Reshaping a minibinder against a bacterial receiver domain

The target is the bacterial Cyclic-phosphate processing Receiver domain-containing protein.

Target sequence: MTYALFIDDERFPPEDGLSWKIARNARQVEAILTQFGPPGFISFDHDLGDDEPTGHDIAHKLVDGDIGALPGTGYEAGLPLHFRFTVHSQNPVGARNIEALLTRYLEFRKRQTSV

Starting binder sequence: PRRRRRLSKRRLAKLFLQELMEEAAENGSDDMTQRLINSLQKALKARAAAGEDAEEEEEEEEEEEEEEEEAAQ

All structures and outcomes here are computed predictions, and none has been measured in an experiment.

Problem: If the binder carries E23T+A43Q, does its predicted binding to the target get stronger?

Solution: No, it is predicted to weaken. In the starting binder, Glu23 on helix 1 forms a salt bridge with target Arg104, and Ala43 on helix 2 rests against target Ala69. The mutant cannot be placed on the target with confidence. Losing the charge pair or crowding a small side chain's space could each be responsible. The starting design stays.

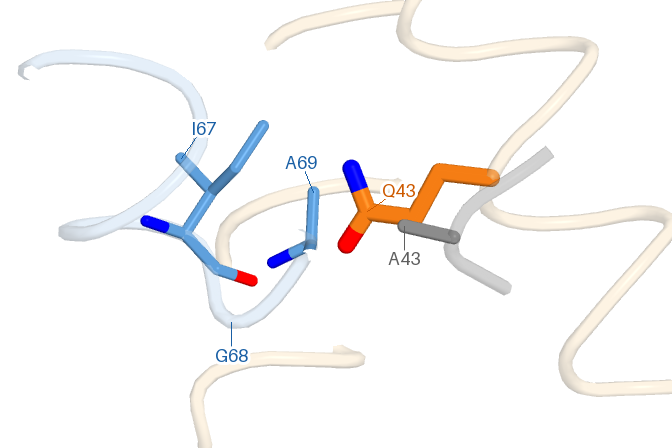
A43Q beside target Ile67, Gly68 and Ala69, with the old side chain gray, the new one orange and target residues blue. Here and below, any dashes link polar atoms that lie close in one sampled model; the description keeps to bonds found in a majority of the models.

Problem: Explain whether E67Y gains or loses predicted affinity compared with the starting design.

Solution: Neither; predicted affinity is conserved. Binder position 67 sits on helix 3, where neither glutamate nor tyrosine keeps in touch with the target, so the aromatic ring presumably has nothing to offer. The mutation is dropped.

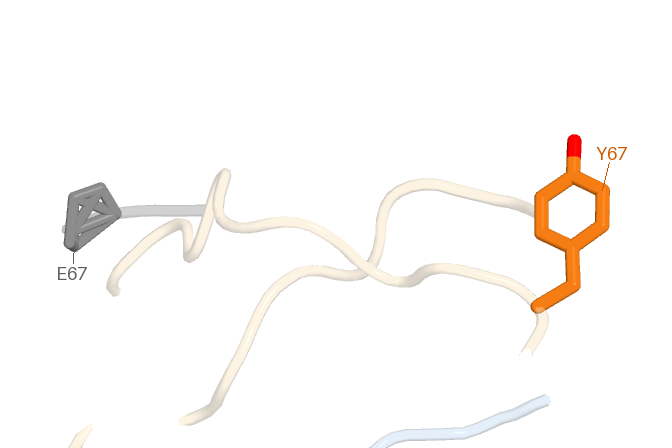
E67Y, with the old binder laid onto the new pose and no target residue close enough to draw.

Problem: Is the M32E mutant predicted to be a stronger binder than the starting design?

Solution: Yes, it is modelled as stronger. Met32, on binder helix 2, lies against target Ala100 and Leu101. Glutamate keeps the Leu101 contact, leans on target His60 and hydrogen bonds to target His56 and His60. A carboxylate is a good acceptor for histidine's ring NH, which probably explains its advantage over a greasy side chain. M32E is carried forward.

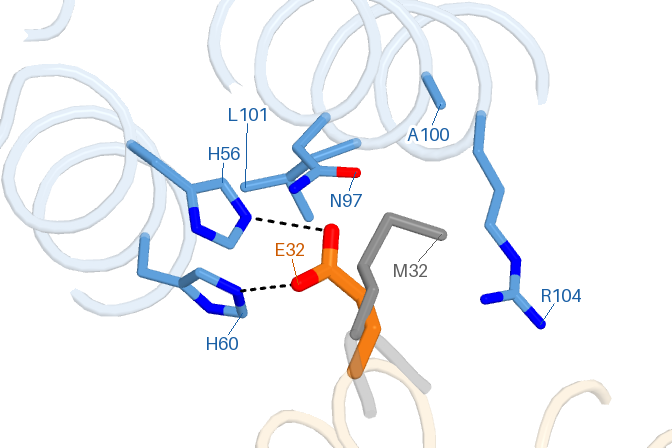
M32E among target His56, His60, Ala100 and Leu101.

Problem: Rate K42R+A46I as positive, negative or null for predicted affinity.

Solution: Null, most likely. On binder helix 2, Lys42 and Ala46 have no lasting target contacts. Arg42 adds a salt bridge to target Asp64, Ile46 covers target Ala69 and Pro71, and binder Ala43 gains target Ile67 and Gly68. However, binder Lys9 loses its hydrogen bond to the target's Gly65 backbone and its contact with Gly68. Gains and losses may cancel, and neither mutation is kept.

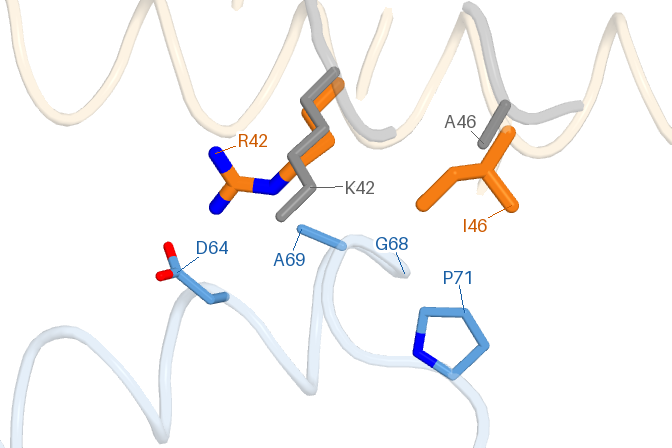
K42R and A46I with target Asp64, Gly68, Ala69 and Pro71.

Problem: The claim is that A46I+D53S+E56D is predicted to bind better than the best design so far. Agree or disagree?

Solution: Disagree; computed binding is about equal. Binder Ile46 again meets target Ala69 and Pro71, and binder Lys42 and Ala43 gain contacts nearby, but binder Lys9 lets go of target Gly65, Ile67 and Gly68. This looks like the same trade between helices. Positions 53 and 56, on binder helix 3, engage nothing on the target before or after. The mutant is set aside.

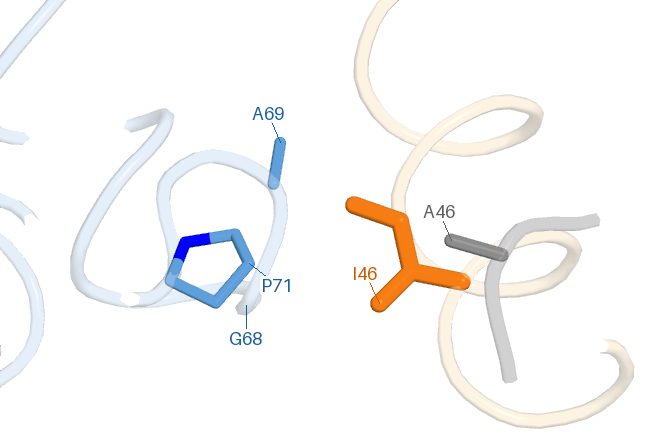
A46I beside target Gly68, Ala69 and Pro71.

Problem: If the binder carries K9I+S39E, does its predicted binding get stronger?

Solution: No, it is predicted to weaken greatly. Lys9, on binder helix 1, hydrogen bonds to the backbone of target Gly65 and Asp66, while binder Ser39 hydrogen bonds to target Asp64. The mutant has no reliable bound arrangement, so the cause must be inferred. Isoleucine's side chain cannot donate hydrogen bonds, and glutamate would bring negative charge up against an aspartate. Both are dropped.

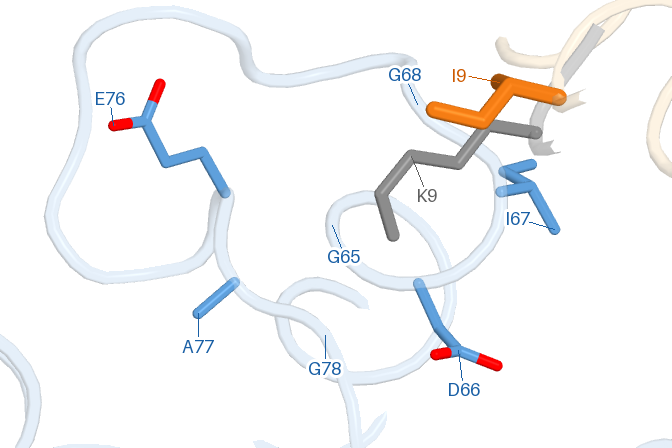
K9I with target Gly65, Asp66, Ile67 and Gly68.

Problem: Explain whether L40A+A46I gains or loses predicted affinity compared with the best design so far.

Solution: It gains a great deal of predicted affinity. Leu40, on binder helix 2, presses on target Ile67, which alanine only grazes. Binder Leu12 and Phe16 now reach that isoleucine, with Leu12 also meeting target Asp66. Binder Ile46 adds its contacts with target Ala69 and Pro71.

Shrinking residue 40 plausibly lets helix 1 close around target Ile67. A46I brought no net gain in its earlier combinations, which hints at a role for L40A, but neither is tested alone. Both are carried forward.

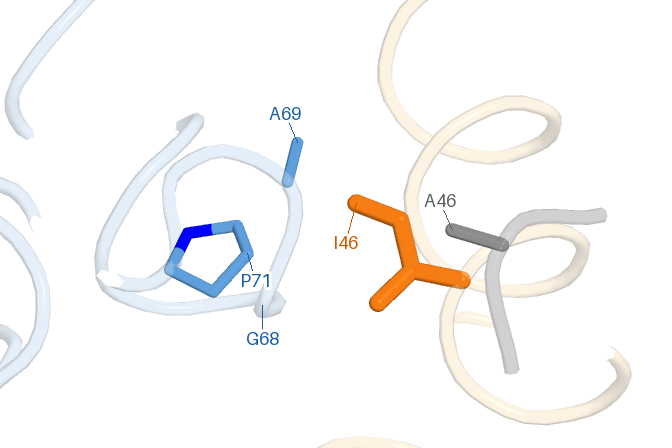
A46I with target Gly68, Ala69 and Pro71.

Problem: Is R6K+L12V+S39A predicted to be a stronger binder than the best design so far?

Solution: No, it is modelled as weaker. In the binder's opening loop, Arg6 hydrogen bonds to the target's Leu79 backbone despite lying near the like charge of target Arg109; lysine holds no contact. Binder Leu12 spans target Asp66, Ile67, Phe108 and Arg109, whereas the shorter valine reaches only Phe108. Binder Ala39 lacks the hydroxyl that bonded to target Asp64. Any of these losses could matter, and the mutant is discarded.

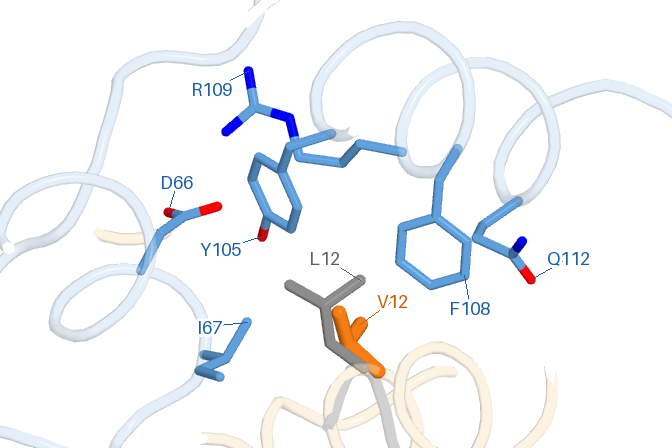
L12V among target Asp66, Ile67, Phe108 and Arg109.

Problem: Rate P1Q+L7I+R47F as positive, negative or null for predicted affinity.

Solution: Positive, most likely. Arg47, on binder helix 2, has no settled target partner, but phenylalanine lies against target Gly68. Glycine leaves its backbone exposed, which can suit a flat ring. Binder residue 7 touches target Gln112 either way, and residue 1 stays free. Meanwhile binder Lys9 loses target Gly68, and binder Leu12 loses target Asp66. The ring is a tempting explanation, but the gain belongs to all three mutations together, and all are carried forward.

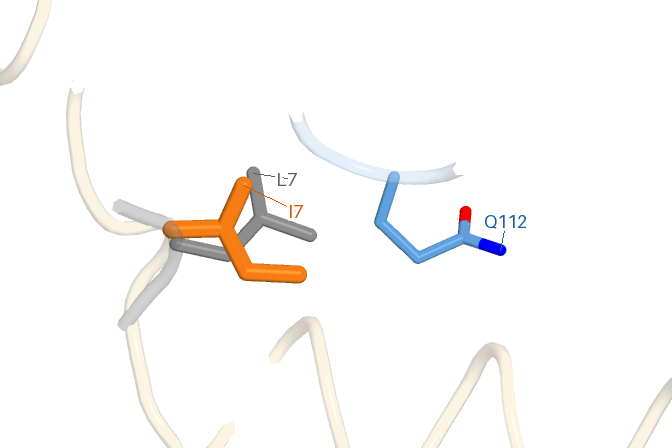
L7I beside target Gln112.

Problem: The claim is that E23D+E61A+E63D improves predicted binding over the best design so far. Agree or disagree?

Solution: Disagree; it is predicted to be about equal. Binder Asp23 preserves the salt bridge to target Arg104, suggesting that the flexible arginine accommodates a shorter acid. Binder positions 61 and 63, on helix 3, remain outside the interface. None is kept.

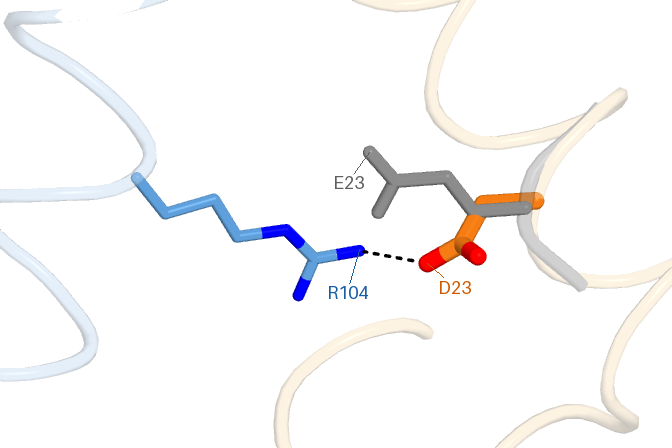
E23D beside target Arg104.

Problem: If the binder carries R5E+S29A+K45S, does its predicted binding get stronger?

Solution: No, binding is expected to stay about the same. Binder loop residue 5 only brushes target Thr113 with either charge, and binder positions 29 and 45 make no persistent contact before or after. Binder Arg4 slips off target Leu81 at no apparent cost. The best design so far stands.

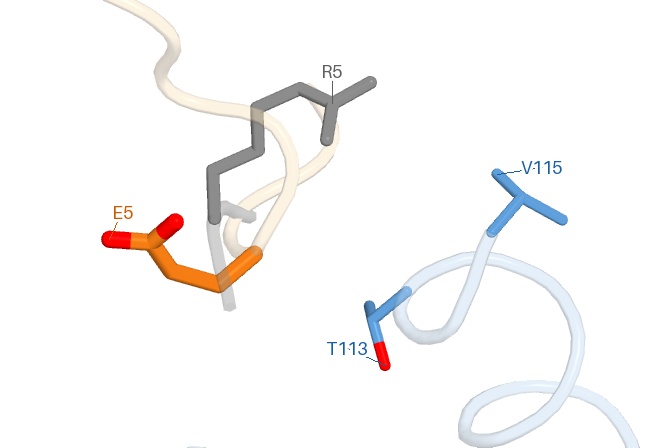
R5E near target Thr113 and Val115.

Problem: Explain whether A50K gains or loses predicted affinity compared with the best design so far.

Solution: Neither; computed affinity is conserved. Position 50 on binder helix 2 seems to lie beyond the binding surface, since neither alanine nor the long lysine finds a stable partner. Alanine stays.

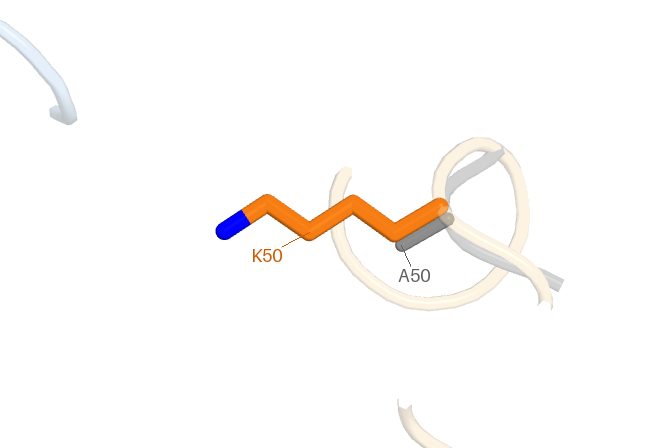
A50K, with no target residue close enough to draw.

Problem: Is the R5E mutant predicted to be a stronger binder than the best design so far?

Solution: No, it is modelled as equivalent. Glutamate skims target Thr113 just as arginine does. Binder Arg4 again loses target Leu81, and binder Arg6 no longer sits near target Arg109. Tested alone, the reversal suggests that charge at position 5 matters little. It is not adopted.

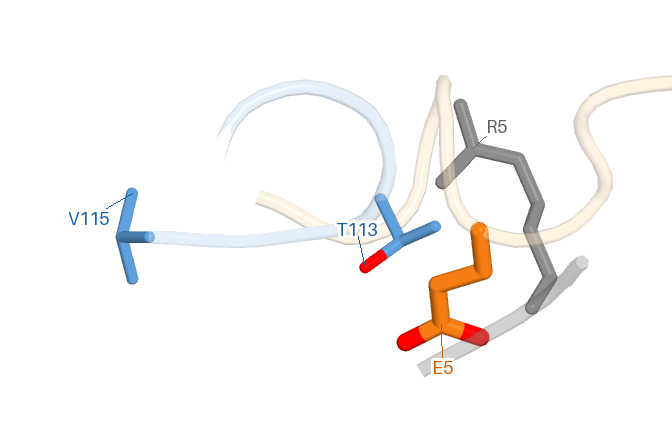
R5E with target Thr113 and Val115.

Problem: Rate E19D+E23D as positive, negative or null for predicted affinity.

Solution: Null, most likely. The shortened acids on binder helix 1 keep their salt bridges, Asp19 with target Arg111 and Asp23 with target Arg104, and Asp19 also touches target Phe108. Charge appears more important than length here. The glutamates remain.

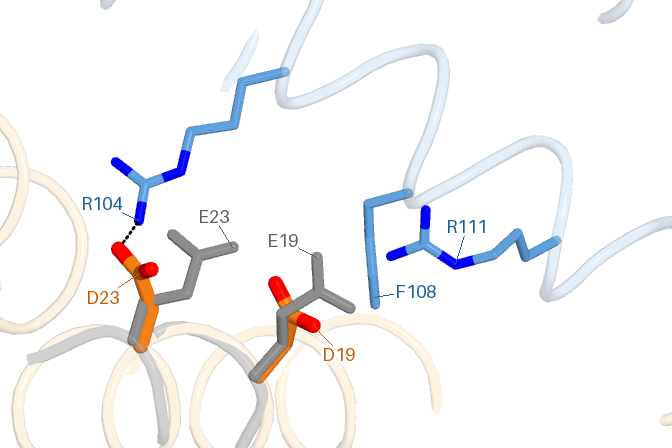
E19D and E23D with target Arg104, Phe108 and Arg111.

Problem: The claim is that R5E+K42R+A72Q is predicted to bind better than the best design so far. Agree or disagree?

Solution: Disagree; modelled binding is about equal. Binder Lys42 by now rests on target Ala69 and hydrogen bonds to its backbone. Arginine swaps this for a salt bridge with target Asp64, perhaps an even exchange. The binder's opening loop loses touch with target Leu81, Gln112 and Thr113, and binder residue 72 remains free. Nothing is carried forward.

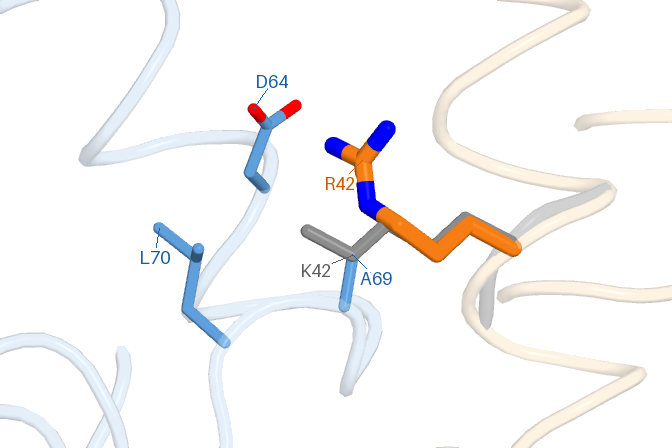
K42R with target Asp64, Ala69 and Leu70.

Problem: If the binder carries E23D+E26K, does its predicted binding get stronger?

Solution: No, predicted binding stays about the same. Binder Asp23 once more pairs with target Arg104. Position 26, further along binder helix 1, holds no target contact with either charge, which probably explains why the reversal is tolerated. Neither is kept.

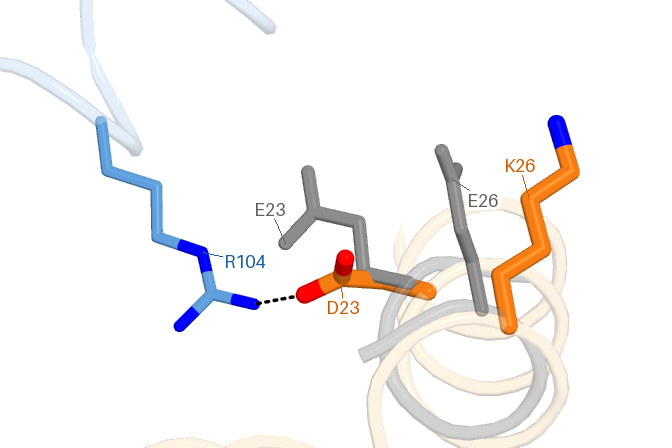
E23D and E26K with target Arg104.

Problem: Explain whether R35F+I46H gains or loses predicted affinity compared with the best design so far.

Solution: It loses a great deal of predicted affinity. Arg35, on binder helix 2, forms a salt bridge with target Asp57 and lies along target His60; phenylalanine keeps only the latter contact. Binder His46 retains target Ala69 and Pro71 and adds a hydrogen bond to the Ala69 backbone.

Contacts also shift elsewhere, with binder Lys9, Leu12 and Glu32 each giving some up. The missing salt bridge is a plausible cause, but a polar histidine may also suit the nonpolar patch poorly. Both mutations are dropped.

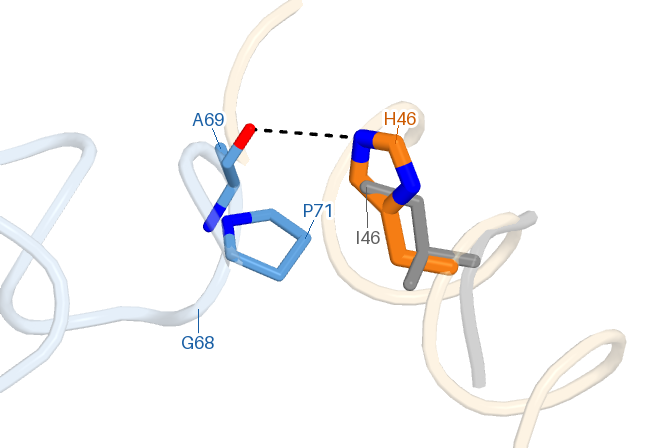
I46H beside target Gly68, Ala69 and Pro71.

Problem: Is A13L+K42I predicted to be a stronger binder than the best design so far?

Solution: No, it is modelled as far weaker. On binder helix 1, Leu13 presses against target Ile67, which alanine hardly reaches. Binder Ile42 still touches target Ala69 but loses the backbone hydrogen bond, and the binder's opening loop sheds contacts with target Leu81 and Gln112. Arg42 gave up that bond harmlessly, though with a salt bridge in return. An uncompensated loss or crowding at target Ile67 may contribute, but the contacts do not clearly explain so large a drop. The mutant is discarded.

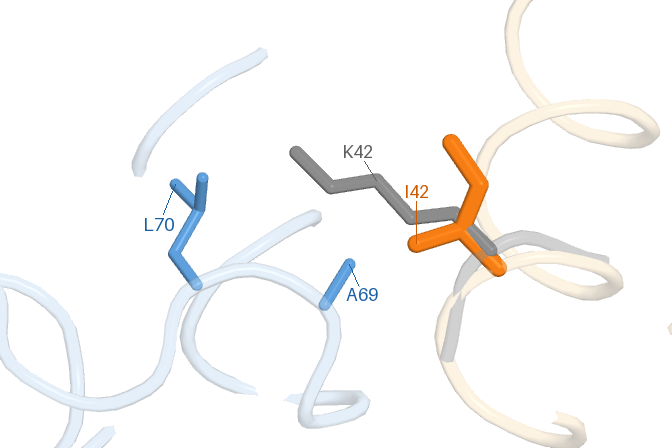
K42I beside target Ala69 and Leu70.

Problem: Rate I7T+A40R as positive, negative or null for predicted affinity.

Solution: Strongly negative, most likely. Beforehand, binder Ile7 rests on target Gln112 and binder Ala40 just reaches target Ile67. The mutant yields no trustworthy bound structure. A long, charged arginine probably fits badly beside that hydrophobic isoleucine, although I7T may share the blame. Neither is kept.

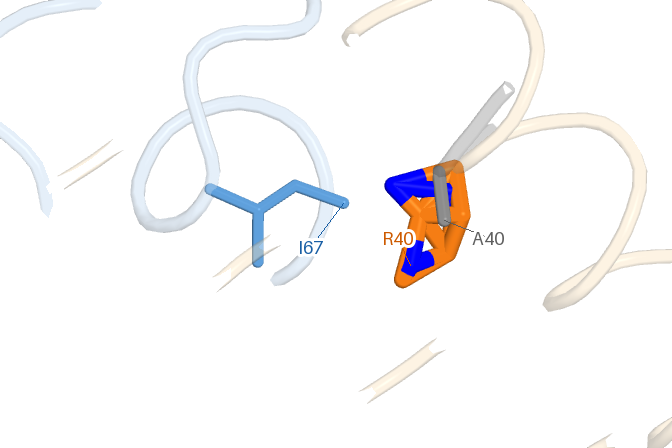
A40R beside target Ile67.

The best design overall carries P1Q+L7I+M32E+L40A+A46I+R47F. It has a confidently modelled interface and is predicted to bind far better than the starting design.

Final binder sequence: QRRRRRISKRRLAKLFLQELMEEAAENGSDDETQRLINSAQKALKIFAAAGEDAEEEEEEEEEEEEEEEEAAQ

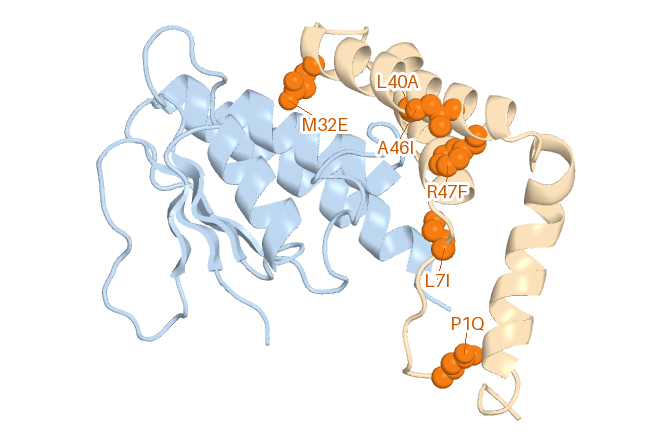
The whole final complex, with the target pale blue, the binder pale orange and side chains that differ from the start as orange spheres.

The predictions favor a binder whose first two helices share a hydrophobic center. Binder Leu12 and Phe16 both reach target Ile67 and Phe108, supported by binder Leu15 on target Phe108 and binder Leu36 on target Leu101. Small alanines at binder positions 13, 40 and 43 appear to leave room for target Ile67, while the larger binder Ile46 and Phe47 cover the target loop at Gly68, Ala69 and Pro71.

Around that center, they favor matched polar partners. Acids at binder positions 19 and 23, either glutamate or aspartate, face target Arg111 and Arg104. Binder Glu32, the only mutation shown to improve predicted binding by itself, meets target His56 and His60. Binder Arg35 pairs with target Asp57, binder Ser39 with target Asp64, and binder Lys9 and Lys42 donate hydrogen bonds to the target backbone.

The changes to avoid are inferred from combined mutations: added bulk at binder positions 13, 40 or 43, a shorter residue at 12, and side chains that break those polar pairings without replacing them. Changes on helix 3 and at other positions away from the target offer little predicted benefit.